Designing a minibinder against a DUF3788 family protein

A tryptophan on a beta strand is the most distinctive residue of this site on the target, a DUF3788 family protein from Bacteroidota. Around it lie tyrosines, a partly hydrophobic loop and several lysines. Nothing here has been measured: the structures and the effects of every mutation come from a prediction model.

Target sequence: MKEEALKQLLRDPEQEPTEDLLRTVLSDSIFEVMKAVEQSFVSAGIDFEWRYYKDGKAWLGKATFKKKTMVWISAWEKCITAGFYFTEKTRSGVLDLSFSEEAKSTFADAKPIGKVIPLILEIKDKASLQDFNILLNHKMNLR

Starting binder, 92 residues: MTKEEAIAKHLKEVESLAKEMLEEGDPFEDAVIAVMDLSIENADKYGFNKEDRKELLSKVLDVLFEQSKLFGVSEDKYALSIQDFVYLFTHN

Backbone model:
Amino acid sequence: MKEEALKQLLRDPEQEPTEDLLRTVLSDSIFEVMKAVEQSFVSAGIDFEWRYYKDGKAWLGKATFKKKTMVWISAWEKCITAGFYFTEKTRSGVLDLSFSEEAKSTFADAKPIGKVIPLILEIKDKASLQDFNILLNHKMNLR
Amino acid sequence: MTKEEAIAKHLKEVESLAKEMLEEGDPFEDAVIAVMDLSIENADKYGFNKEDRKELLSKVLDVLFEQSKLFGVSEDKYALSIQDFVYLFTHN
């Protein structure tokens, strides 16, 4: 992948990620992906908020349900990324879900960071949106 | 100051901050937020690159884990409390 394919968006602290800004900075297909992701949050009663973080110089989205972080969202030129965090206790339950075999292989081998295990999903099309919703619903049903 | 010396100084500050807050009865998640904020500030102050930040994170999380055990915080609560810290320090 070329470096430009991995370019992170939403990097101006003075430009809050409104729908209009997202429509302007995202391609049409990725904008529709972001709308679908937001609709999943609305439908599930999940609170979603963009906040600017100086450390990474980007607006990052945090989705919370009952005061627990469900997933982190960031906007990139060619995808929306979703960062899920699980534990060793929940690893096998995640691997039992029906989603991308590539993402499963990466997650199966992921080493814990301070007892949490990241699952980073790139969302860019209908198939990866389906994977996102499977993972989101699973995360919501964990304790 | 060397990277190793900066990390050691930071870890001492983290231990002191977390212990003080937990002794005062603050929730563990609030101590983690305060430690995360301190870690962001010091990583910037010391000019840490991406790999230095990952090393710092790992060592800070070890300190927080020991504090969690000392104050009777379950491993599940520890994991829930640190995931935002992990995301923010490992994202990009």

The binder meets the site mainly through helix 4, where D84, Y87 and L88 surround that tryptophan, target W72. Binder helix 3 lies along the target loop running from I113 to V116. Every mutation is in the binder, and each candidate is built on and compared with the working design, meaning the best so far.

The first candidate is Y87I/N92F. Y87 rests against target L60, W72 and Y85, while the terminal N92 hydrogen-bonds to target Q8. The pair comes out far behind in the prediction and is dropped. The binder cannot be placed reliably, and either the lost ring or the lost hydrogen bond could be responsible.

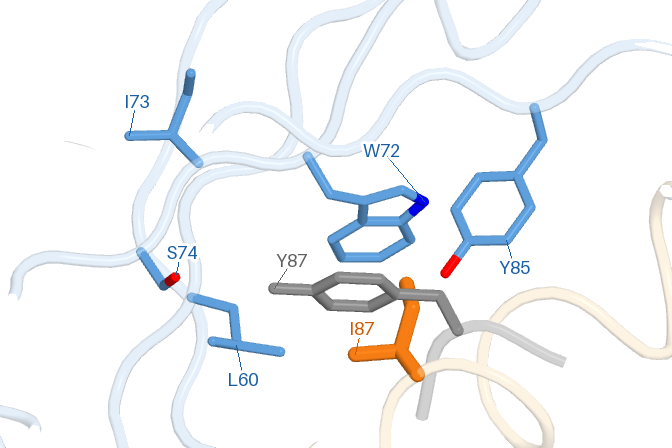
Y87I near target L60, W72 and Y85, with the old side chain gray, the new one orange and target residues blue. Only one of the repeated predictions is pictured each time, with dashes for its possible hydrogen bonds; a bond that most other predictions lack is treated as absent in the text.

Y87W changes only that tyrosine, putting a larger aromatic among the same neighbors. It too falls far behind, with no dependable pose to inspect. The position may need tyrosine's particular size and shape, since aromatic character alone is not enough.

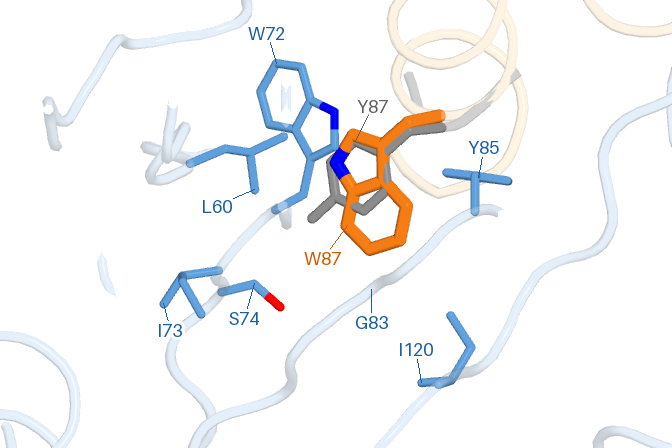
Y87W among target residues including L60, W72, S74 and Y85.

Y78F removes the hydroxyl from a helix 4 tyrosine that lies against target K115. The prediction puts it behind. F78 still meets K115 and adds target G114, so the contacts don't explain the loss.

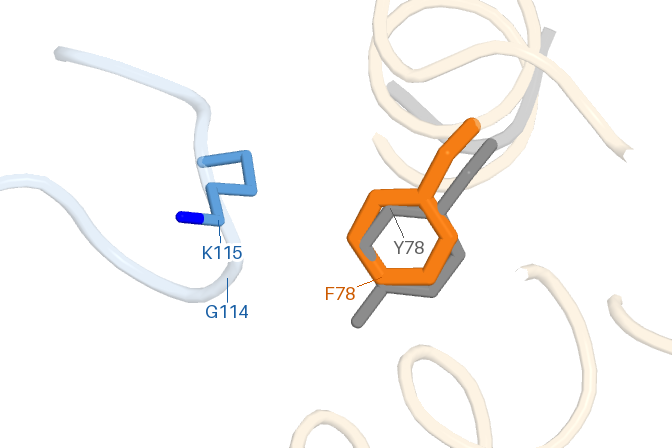
Y78F beside target G114 and K115.

L57F/Y78F repeats that mutation and enlarges a helix 3 leucine that only grazes target I113. This candidate lands far behind, without a trustworthy pose. Because Y78F alone costs less, L57F probably adds harm, perhaps by crowding the binder's own helices.

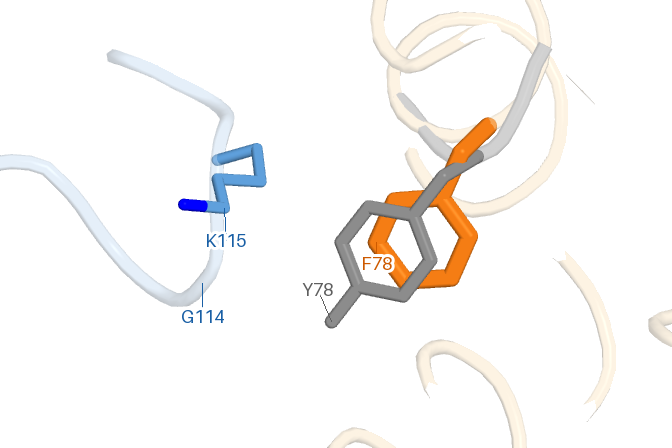
The Y78F half of the pair, with target G114 and K115.

F65Y adds a hydroxyl to the helix 3 ring that leans on target K115. It comes out ahead and becomes the working design. Y65 keeps that contact, while binder L61 loses its packing on target I113 and G114. A polar ring edge may suit a lysine's surroundings, though no new hydrogen bond appears to account for the gain.

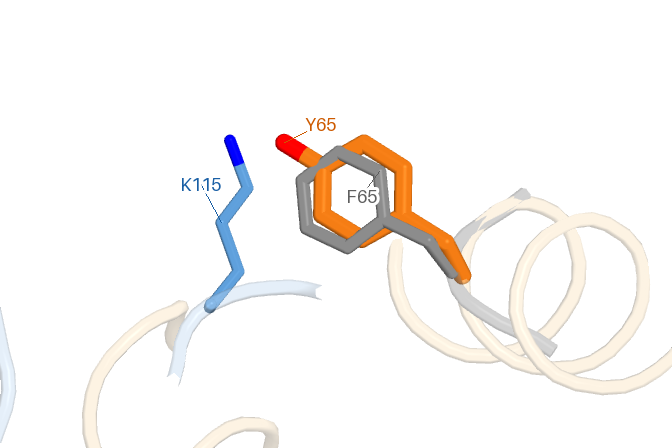
F65Y next to target K115.

K9L replaces a helix 1 lysine that has no regular contact with the target. The result is about level, and K9 stays. Leucine doesn't engage the target either.

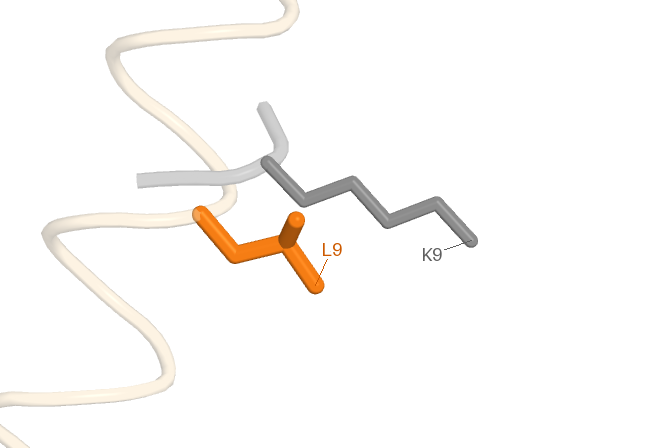
K9L, with no target residue near enough to draw.

S58D/Q83E introduces two acids. S58 on helix 3 has no lasting target partner, whereas Q83 on helix 4 lies on target Y85 and hydrogen-bonds to target K139. Together they move ahead in the prediction, and both are carried forward. E83 stays on Y85 and forms a salt bridge with K139, while D58 just brushes target I113. Binder I40 and L61 also regain packing on target D55 and I113, respectively. The new charge pair is a plausible cause, but neither mutation is tested alone.

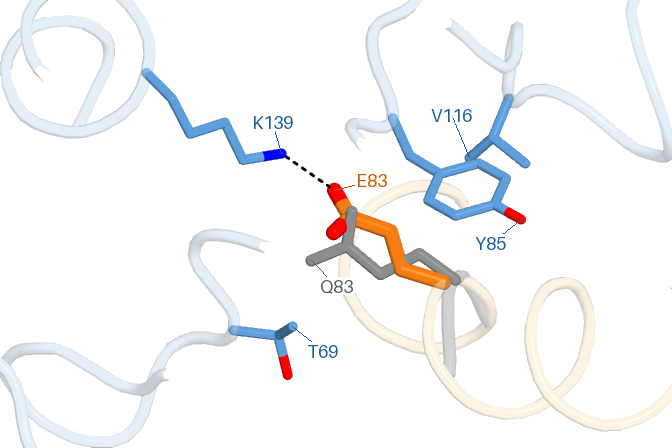
Q83E with target T69, Y85, V116 and K139.

I82V/V86I swaps two branched side chains on helix 4. I82 sits against target G114 and V116, and V86 against target Y85, I113 and V116. The swap comes out behind. V82 only skims its partners and I86 loses V116, although binder L80 picks up target K68. Looser packing around V116 likely matters, but the two effects cannot be separated.

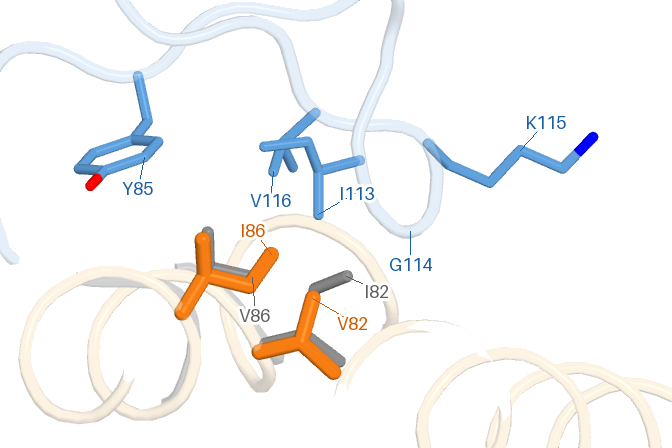
I82V and V86I facing target Y85 and the loop from I113 to V116.

L70N puts a polar residue on helix 3, where the leucine makes no consistent target contact. Little changes in the prediction, so it is not kept. The asparagine also stays clear of the interface.

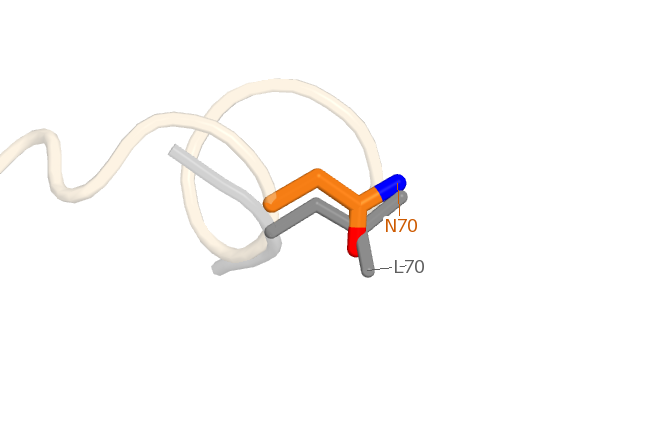
L70N, with no target residue in drawing range.

D84E lengthens a helix 4 acid by one methylene. The aspartate forms a salt bridge with target K62, hydrogen-bonds to target T69 and W72, and lies against the W72 ring. The candidate drops far behind. E84 touches W72 and target Y53, hydrogen-bonding to the latter, but the original polar network is gone and binder L88 comes off W72. Added packing of binder L57 and L80 on target I113 and K68 does not compensate. The charge apparently has to sit at aspartate's reach.

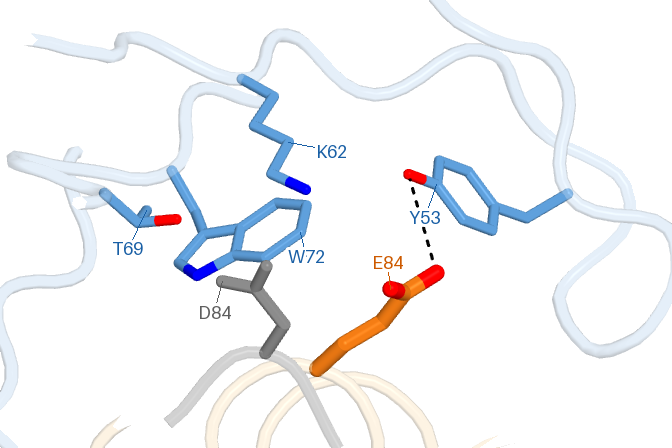
D84E among target Y53, K62, T69 and W72.

E23K reverses a charge on helix 1, at a position with no stable target partner. It finishes about even and is set aside. The lysine finds no partner either, presumably because it is too far away.

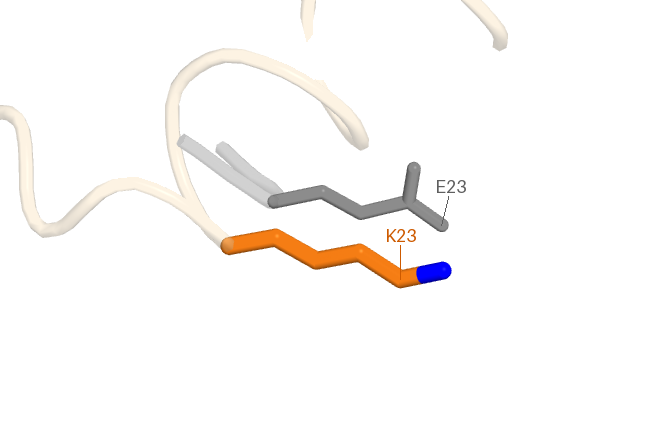
E23K, with no target residue close enough to show.

L80E puts an acid on helix 4 in place of a leucine that has no steady hold on the target in the working design. The prediction places it ahead, and it is kept. E80 lies along target K68 and forms a salt bridge with it. Glutamate probably suits the spot because its methylenes can pack on the lysine's stem while its carboxylate meets the charged tip.

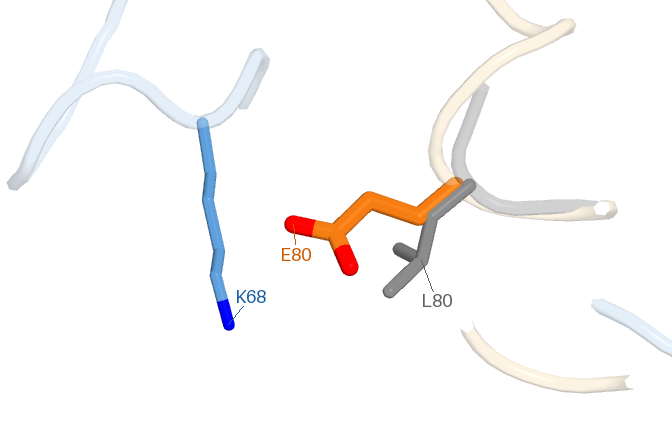
L80E alongside target K68.

E13L/D26E alters helix 1 and the following loop, where neither residue regularly touches the target. The pair roughly ties with the working design and is not adopted. Neither new side chain reaches the target. Binder H91 gains packing and a hydrogen bond with target S74, to no evident benefit.

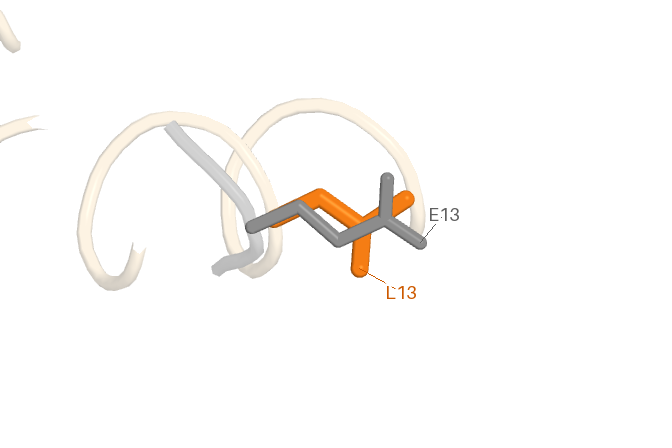
E13L, with no target residue nearby to draw.

D84N keeps the size but removes the charge of the aspartate that engages target K62, T69 and W72. It comes out far behind. N84 still rests on W72 but makes neither the salt bridge nor the hydrogen bonds. Binder L88 again leaves W72, while binder Y78 gains target G114. Taken with D84E, this suggests that both charge and length matter.

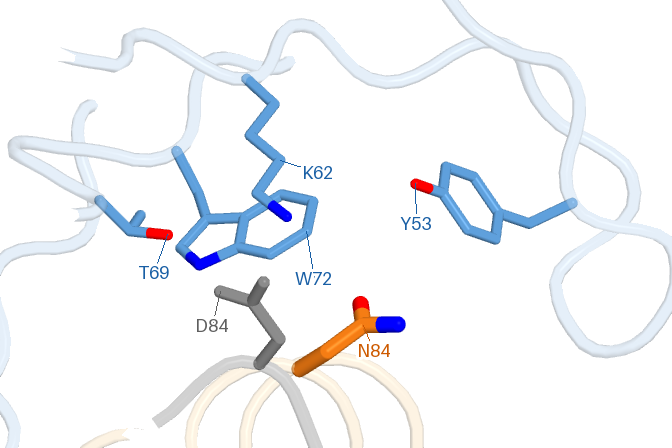
D84N with target Y53, K62, T69 and W72.

A34S/K54A changes a helix 2 alanine with no persistent target contact and a helix 3 lysine that lies on target I113. The prediction hardly moves, and neither is retained. S34 stays out of contact and A54 gives up I113, so the lysine's packing seems dispensable.

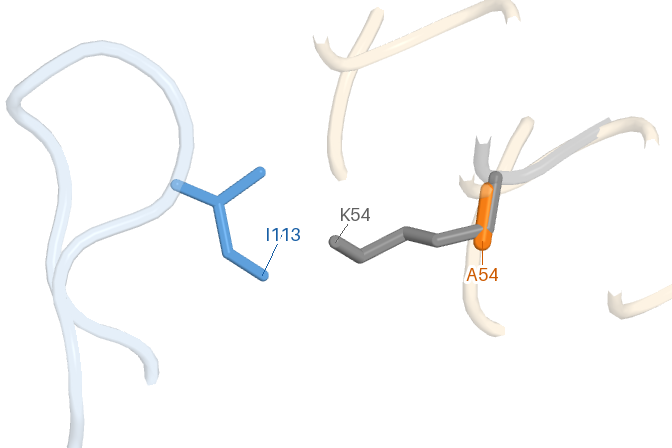
K54A near target I113.

D26E by itself lengthens the loop acid that sits away from the interface. Again the outcome is level, and the working design stands. The added length brings no target contact.

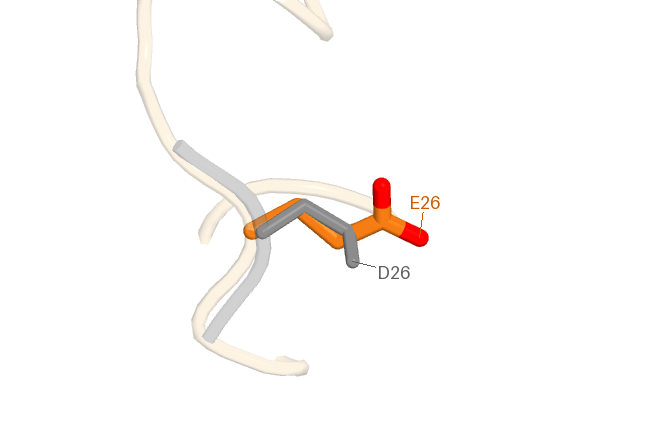
D26E, with no target residue within drawing distance.

T90G strips the side chain from a threonine at the end of helix 4 that lightly touches target Y85 and I113. It comes out neither ahead nor behind and is left out. Glycine loses those touches while binder L57 settles onto I113, so the threonine probably contributes little.

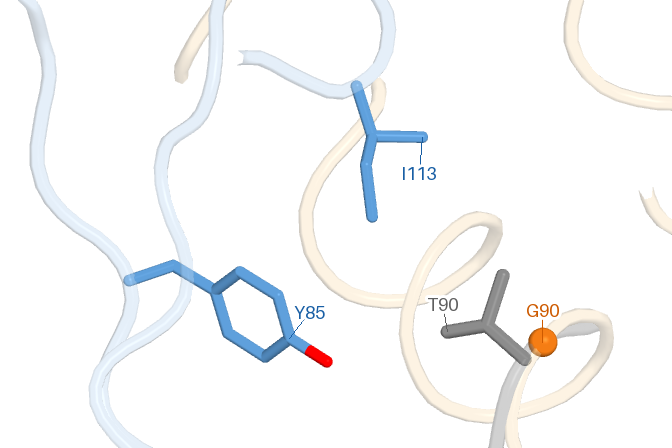
T90G beside target Y85 and I113.

The best design overall is S58D/F65Y/L80E/Q83E. It comes out far ahead of the start in the prediction, with a confidently modelled interface.

Final sequence: MTKEEAIAKHLKEVESLAKEMLEEGDPFEDAVIAVMDLSIENADKYGFNKEDRKELLDKVLDVLYEQSKLFGVSEDKYAESIEDFVYLFTHN

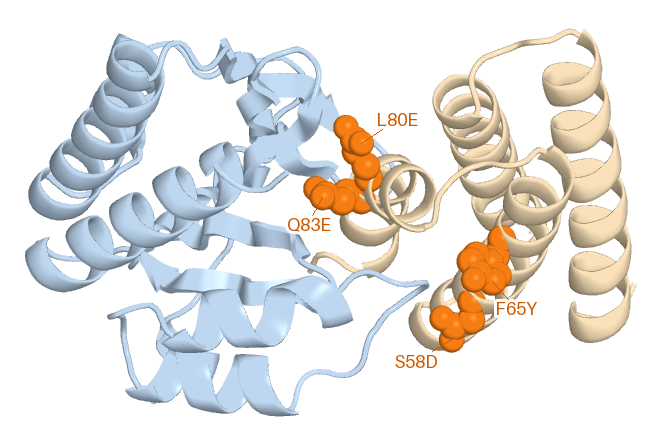
The final complex, with the target pale blue, the binder pale orange and the side chains that differ from the start as orange spheres.

Against this target, the predictions favor an interface carried by binder helix 4. Position 84 wants aspartate, short and charged, to engage target K62, T69 and W72. Position 87 does best with tyrosine against target W72 and Y85, flanked by binder L88 on target Y53 and W72. Isoleucine at 82 and valine at 86 suit the hydrophobic surface around target V116, and tyrosine is preferred to phenylalanine at both 65 and 78, beside target K115.

Around that center, the predictions favor acids facing lysines: binder E80 with target K68, binder E83 with target K139 (tested only together with D58), and the original binder D76 with target K89, which is never varied. They argue against lengthening or neutralizing binder D84, replacing Y87 with tryptophan, exchanging the side chains at 82 and 86, and probably isoleucine at 87 or phenylalanine at 57. The mutations tried away from the interface make little predicted difference.